Editing a nanobody against a Salinimicrobium YceI-like domain-containing protein

Target sequence: MKKLMLIALLLLSGALVHAQNNFHEKKVTVLPTSQLSINGDTNINKFECVFDTEYLNEGKKVYYSRRDSIMKFTGAILVLNTQGFDCGNKGINQDFHDLIKSDEYPEIHLEINQVRLRTSEFGVATICITMAGKQKYYEVPINIKDGKIAEFQGELELNIKDFGLEPPKKLFGIIVVKDDIEINFDLKVKK

Starting nanobody (the binder), numbered sequentially along its chain: QLQLVESGGGLVQAGGSMRLSCAASRNISDLAMGWHRQAPGKQRELVAKIRDDPILYADSVKGRFTISRDNTKNTVYLQMNSLKVEDTAVYYCAALIVSTRERYWGQGTQVTVSS

This is the structural model for those sequences.
């Protein structure tokens, strides 16, 4: 019980990393040169909803530990306000908001829980997606460039029905949005 | 093509107010519009952005600056109150088409805050 309370406090305050299993604290900032989009298909075309990464402009504290090739993270979370997406058309924007129920659930969360490094430039991330009030975990191959500005690039495929969502049908069922979507990201992070 | 023209800059004493305007060459109702600034020897930084809710402000200007837009005039405004010497910079109007990642800049307007 005390250990669980201490972990919760570290997520909020960054207090006393020394009391935790060798977690290190680092303040990181996702740079506006980052890219993030949601890509999908209909039966007749493709669409892309691009996120405005200037909305990710604040630094946040991330706690991490490393044992061998495994890095574990707490607080490595992107909070995506659904209003920050632009699908290129007001009608498609409205369809996107209706699909993900953005009025009730105004945020999509992407949290990196761990990365299993295969090389210094490649690994598999365990990513938790929170969308429409549901959480799902994914194993995502990522490319990594370390340095003063770190870069993390990957593609995450998901099915919206895993989140209890139904794709809309348009024009009396002539246009059908497919269940599978892909989240594409190229995150540039200043450490 | 989108052209942006800033106006309203100049010299103002600390504690004063100033309003910047940015006229666009076409309709801006679907664009993310914003203001950036660049002080001498510094990198250009975001000051304020407006598109849909929420509106973004840099922490250094929150509560002192207000961004607004008039879509009937294709114009974005930055009301700057309680100005400080550190607000001295060239202020640039910016437009972003988020879906294509295309960004457009104005030529900038100088704001100088004297003590």
């Amino acid at each position: 019980m005390k250990k669980l309370m201490l972990i919760a406090l570290l997520l909020l305050s960054g207090a006393l990393v020394h009391a935790q299993n060798n977690f290190h604290e680092k303040k990181v900032t996702v740079l506006p040169t980052s890219q993030l989009s949601i890509n999908g298909d209909t039966n007749i075309n493709k669409f892309e909803c691009v996120f405005d990464t200037e909305y990710l402009n604040e630094g946040k504290k991330v706690y991490y530990s490393r044992r061998d090739s495994i890095m574990k993270f707490t607080g490595a979370i992107l909070v995506l306000n659904t209003q920050g997406f632009d699908c290129g058309n007001k009608g498609i924007n409205q369809d996107f908001h209706d699909l993900i129920k953005s009025d009730e659930y105004p945020e999509i969360h992407l949290e990196i829980n761990q990365v299993r490094l295969r090389t210094s430039e490649f690994g598999v991330a365990t990513i938790c997606i929170t969308m429409a009030g549901k959480q799902k975990y994914y194993e995502v191959p990522i490319n990594i460039k370390d340095g003063k500005i770190a870069e993390f690039q990957g593609e995450l495929e998901l099915n919206i029905k895993d989140f209890g969502l139904e794709p809309p049908k348009k024009l009396f069922g002539i246009i059908v949005v497919k269940d599978d979507i892909e989240i594409n990201f190229d995150l540039k992070v200043k450490k | 093509q989108l052209q942006l023209v800033e106006s309203g800059g100049g010299l103002v004493q600390a504690g004063g107010s100033m309003r910047l305007s940015c006229a666009a060459s076409r309709n801006i109702s679907d664009l993310a519009m914003g203001w950036h600034r660049q002080a001498p020897g510094k990198q250009r930084e975001l000051v304020a952005k407006i598109r849909d809710d929420p509106i973004l402000y840099a922490d250094s200007v929150k509560g002192r600056f207000t961004i607004s837009r008039d879509n009937t005039k294709n114009t974005v405004y930055l009301q700057m109150n309680s100005l400080k010497v550190e607000d001295t910079a060239v202020y640039y109007c910016a437009a972003l088409i988020v879906s294509t990642r295309e960004r457009y800049w104005g030529q900038g307007t100088q704001v100088t805050v004297s003590s």

All structures and binding effects here are computed predictions, not laboratory measurements.

1. Is binding impaired by the binder edits D53F and S99N? Result: Not at all; it's predicted to be enhanced, and this design becomes the parent. In CDR3, N99 keeps serine's contacts with target D86, adds hydrogen bonds to the backbone of target E48 and D86, and rests against G88. In CDR2, F53 only grazes target N81 and Q83, while elsewhere binder D30 loses its salt bridge to target K90. The new hydrogen bonds may explain the gain, but this design doesn't separate the edits.

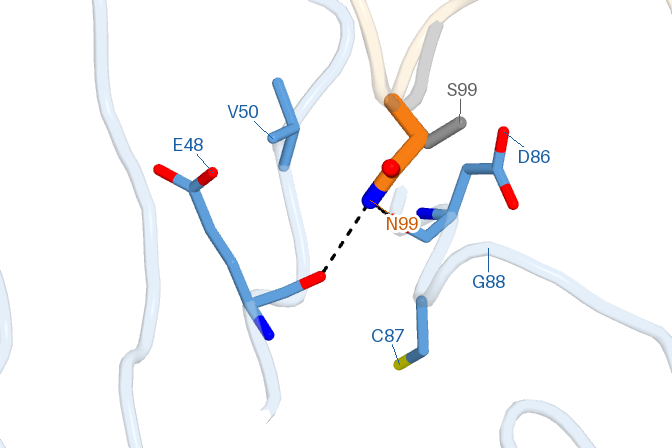
S99N beside target E48, V50, D86, C87 and G88, with the old side chain gray, the new one orange and the target's residues blue. In every panel, a dashed line is a polar contact in that particular model; the text goes by what most predictions agree on, which may be fewer bonds.

2. Can you tell me whether V98I with N99S damages the interface? Result: Yes, predicted binding suffers, so the parent stays. In CDR3, I98 lies against target V50, D52 and D86 just as valine does, while S99 gives up asparagine's hydrogen bonds to the target backbone. That loss is the likelier cause, though isoleucine's extra bulk could contribute.

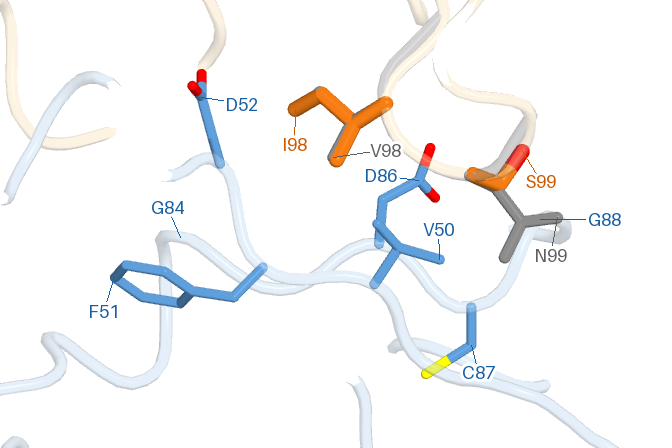
N99S and V98I near target V50, D52, D86 and G88.

3. What does K49F do to binding? Result: It greatly weakens predicted binding and is dropped. The parent's K49, in CDR2, forms salt bridges with target D52 and E54 and leans on Y55. The edited binder can't be placed reliably on the target, plausibly because an uncharged ring has no way to pair with those acids.

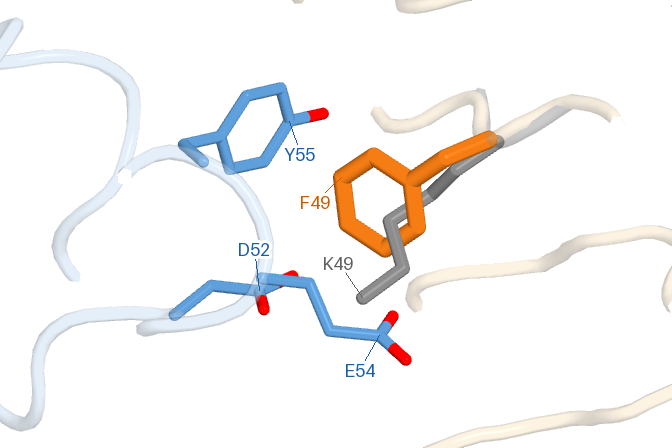
K49F laid onto the parent's pose, with target D52, E54 and Y55.

4. Is binding impaired by R51K with F53D? Result: No, it's predicted to be roughly preserved, and the parent is retained. In CDR2, R51 hydrogen-bonds to the backbone of target Q83 and F85 and sits against D86, whereas lysine merely brushes D86. Binder D53 gains a hydrogen bond to target Y55 and closer contact with Q83, but approaches the like charge of target D52. Gains and losses may cancel.

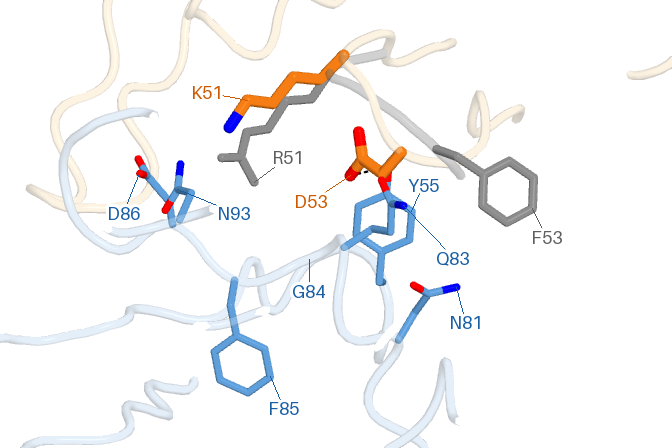
R51K and F53D near target Y55, Q83, F85 and D86.

5. Could you say whether K49N with N99S harms the interface? Result: Yes, modelled binding suffers badly, and neither edit is kept. No dependable bound structure emerges. The edits remove both the charge that pairs with target D52 and E54 and the amide that bonds to the backbone of target E48 and D86. Either loss could matter, although K49F also points to a need for lysine.

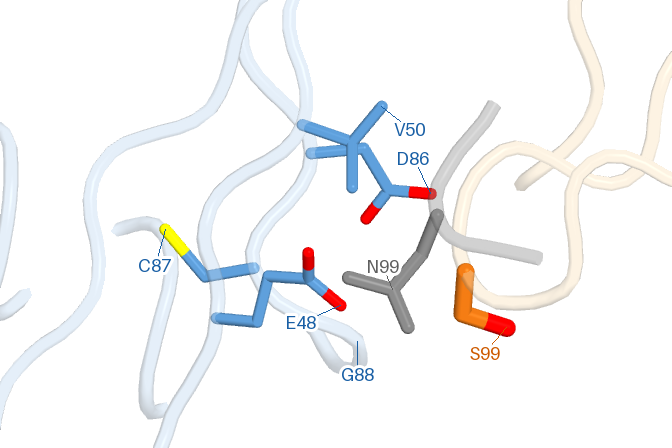
N99S laid onto the parent's pose, with target E48, D86 and G88.

6. What does R101H do to binding? Result: It sharply weakens predicted binding, so the parent stands. R101, in CDR3, stretches across target Q35 and V50 and forms a salt bridge with E48. With histidine, the binder's placement becomes uncertain. The shorter, mostly neutral ring probably can't reproduce arginine's reach or charge.

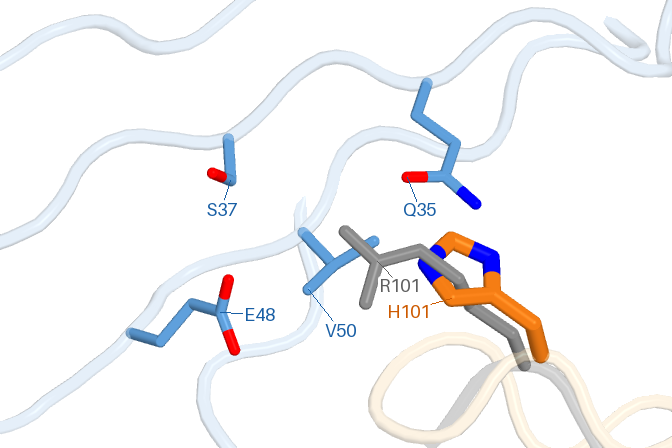
R101H near target Q35, S37, E48 and V50.

7. Is binding impaired by S29D with P54L? Result: No, it's computed to be enhanced, and both edits enter the parent. In CDR1, D29 turns serine's faint contact with target K90 into a salt bridge. In CDR2, L54 keeps proline's backbone hydrogen bond to target Y55 and its contacts with Y55 and N81, and also reaches Q83. Charge pairing and broader packing could each help.

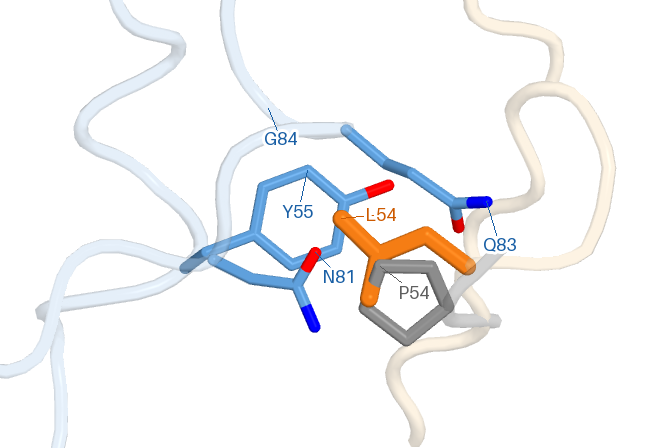
P54L beside target Y55, N81, Q83 and G84.

8. Can you tell me whether F53D alone damages the interface? Result: No, it's predicted to benefit binding, and this design becomes the parent. Both residues only skim target Q83, so the contacts don't explain the gain. Restoring the starting aspartate with a benefit does suggest that S99N is the useful edit in design 1.

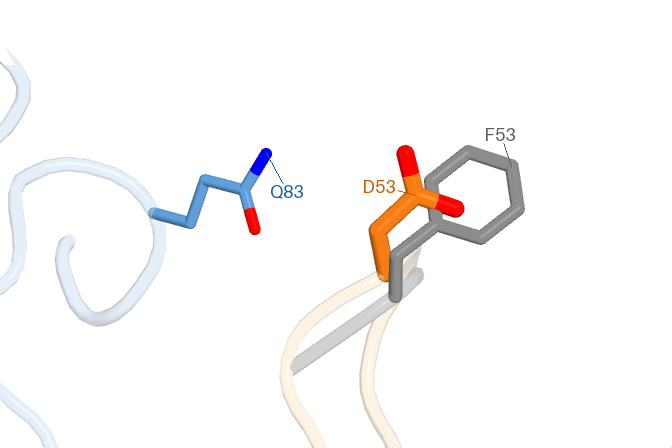
F53D beside target Q83.

9. What does R51H do to binding? Result: It weakens modelled binding and is set aside. In this parent, R51 forms a salt bridge with target D86 as well as hydrogen bonds to the backbone of Q83 and F85. Histidine makes only glancing contact with target Y55, Q83 and F85. The site appears to need arginine's long, charged side chain, which can donate several hydrogen bonds at once.

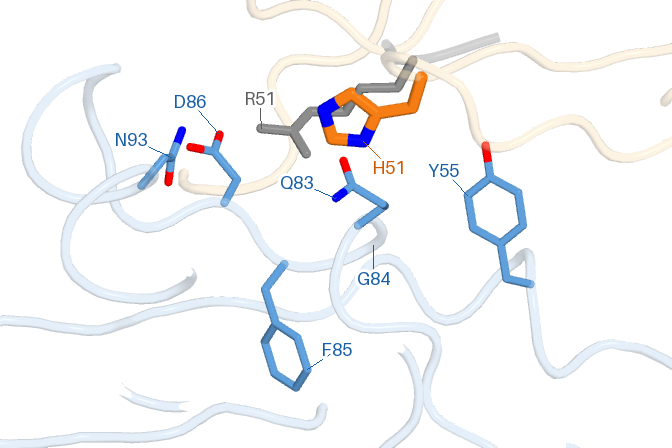
R51H near target Y55, Q83, F85 and D86.

10. Is binding impaired by R51K with V98I? Result: Yes, it's predicted to be impaired, and the parent is unchanged. K51 retains the hydrogen bond to the backbone of target Q83 but loses arginine's links to F85 and D86. Binder I98 touches the same target residues as valine. Positive charge alone seems insufficient at position 51, though isoleucine may share the blame. In design 4, F53D may be offsetting a similar cost of lysine.

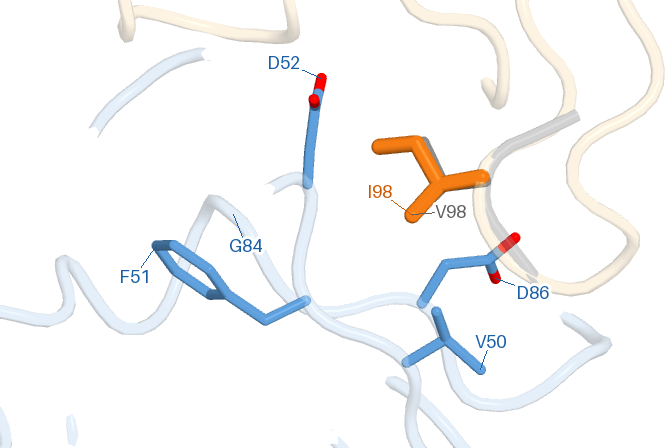
V98I beside target V50, D52 and D86.

11. Could you say whether R51F with V98L harms the interface? Result: Yes, computed binding suffers severely, and both edits are discarded. The design has no trustworthy bound arrangement from which to read contacts. Phenylalanine can't supply arginine's bonds to target Q83, F85 and D86, and leucine may fit poorly where valine meets target V50, D52 and D86. Their separate effects are unknown.

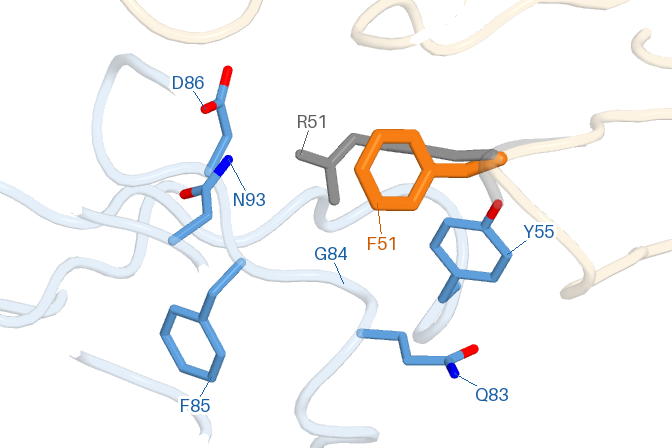
R51F laid onto the parent's pose, with target Q83, F85 and D86.

12. What do D30E and T100K do to binding? Result: They strengthen predicted binding and are carried forward. In CDR1, D30 has no lasting contact in the parent, while the longer E30 lies against target K90 and hydrogen-bonds to N93, both in a helix. Binder D29 loses its salt bridge to K90. Position 100, in CDR3, makes no consistent contact before or after. Glutamate's reach is the visible explanation, but lysine's charge could help near this acidic surface.

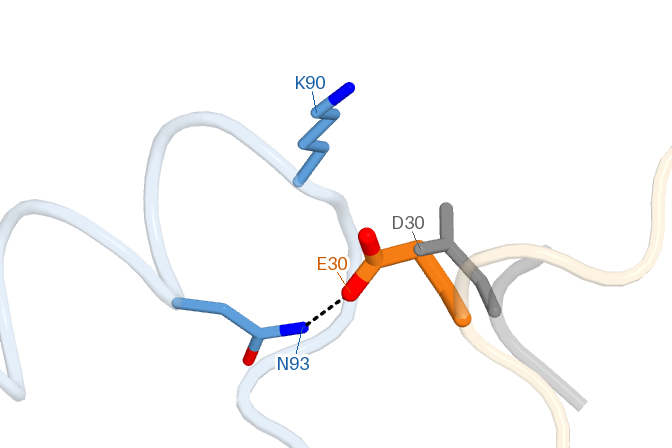
D30E beside target K90 and N93.

13. Is binding impaired by V98N? Result: Yes, it's predicted to be greatly impaired, so valine stays. Asparagine hydrogen-bonds to the backbone of target V50 and F51 and still meets D52, but loses valine's packing against V50 and D86. Binder L56 also gains contact with target E54. The new interactions apparently can't replace a snug nonpolar fit, perhaps because stripping water from an amide is costly.

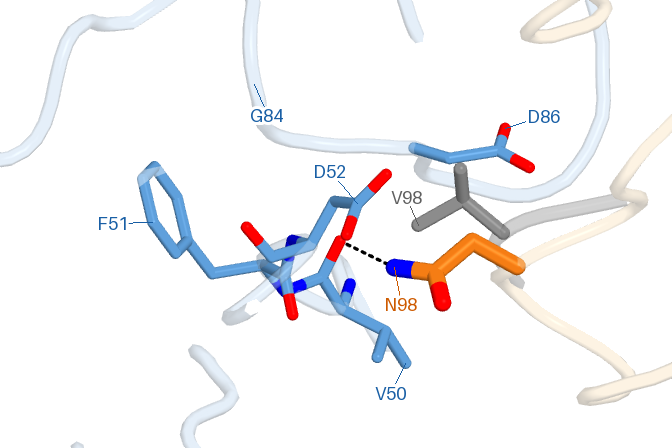
V98N beside target V50, F51, D52 and D86.

14. Can you tell me whether R101A damages the interface? Result: Yes, binding is expected to suffer, and the edit is dropped. In this parent, R101 rests on target V50 without the earlier salt bridge to E48, and alanine makes no stable contact at all. Together with R101H, this suggests that reach matters here, possibly along with longer-range charge attraction.

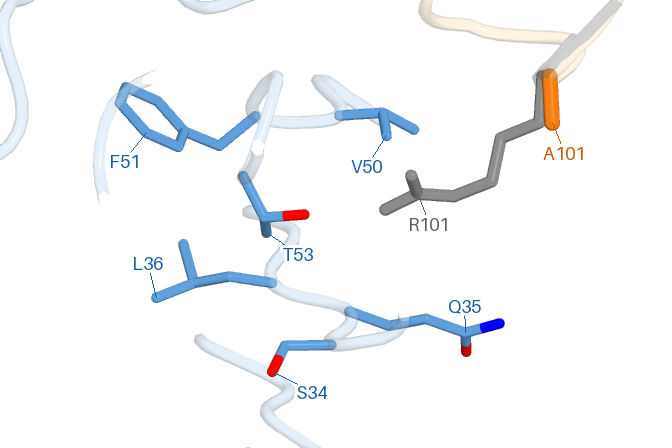
R101A near target Q35, V50 and F51.

15. What do D29L and R51A do to binding? Result: They weaken predicted binding drastically, and the parent stays. The edited binder has no reliable position on the target. The parent's D29 only brushes target K90, whereas its R51 bonds to target Q83, F85 and D86. Losing arginine is probably the larger cost, in line with R51H, though D29L isn't tested alone.

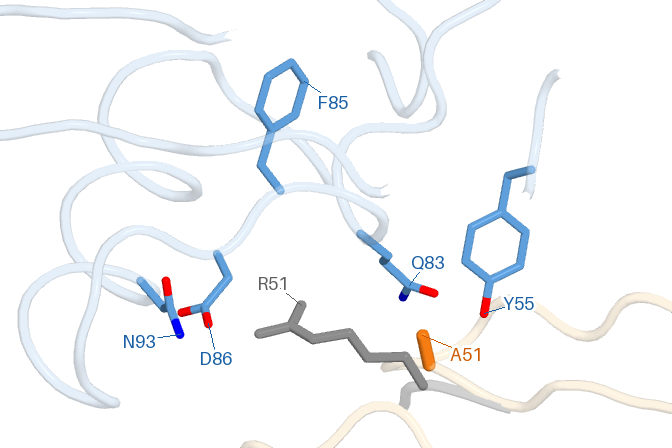
R51A laid onto the parent's pose, with target Q83, F85 and D86.

The best design overall is design 12, which differs from the start by S29D, D30E, P54L, S99N and T100K. It is predicted to bind far better than the starting nanobody, with moderate confidence in the modelled interface.

Final sequence: QLQLVESGGGLVQAGGSMRLSCAASRNIDELAMGWHRQAPGKQRELVAKIRDDLILYADSVKGRFTISRDNTKNTVYLQMNSLKVEDTAVYYCAALIVNKRERYWGQGTQVTVSS

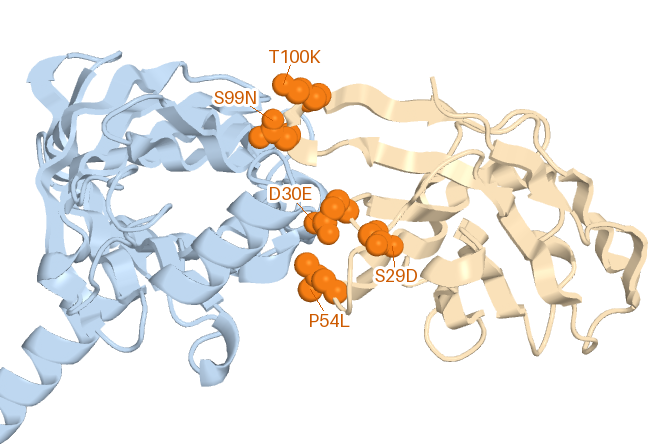
The whole final complex, with the target pale blue, the binder pale orange and the side chains that differ from the start as orange spheres.

What does this target want from a binder? The predictions favor long, positive side chains facing its acidic residues. Binder K49 pairs with target D52 and E54, and binder R51 pairs with target D86 while bonding to the nearby backbone. Binder R101 reaches target V50, and binder R103, never edited, pairs with target E54.

They also favor a compact, nonpolar valine at binder position 98 and an asparagine at 99 that can hydrogen-bond to the target backbone. Leucine at 54 against target Y55, N81 and Q83, and acidic residues at 29 and 30 near target K90 and N93, look helpful too, though the evidence for these and for N99 comes from paired edits. Aspartate is preferred to phenylalanine at binder position 53.

The predictions argue against shorter or aromatic replacements at binder positions 49, 51 and 101, and against assuming that lysine can stand in for R51. At position 98, larger side chains appear only in designs that fare worse, and polar asparagine is strongly disfavored despite the hydrogen bonds it adds.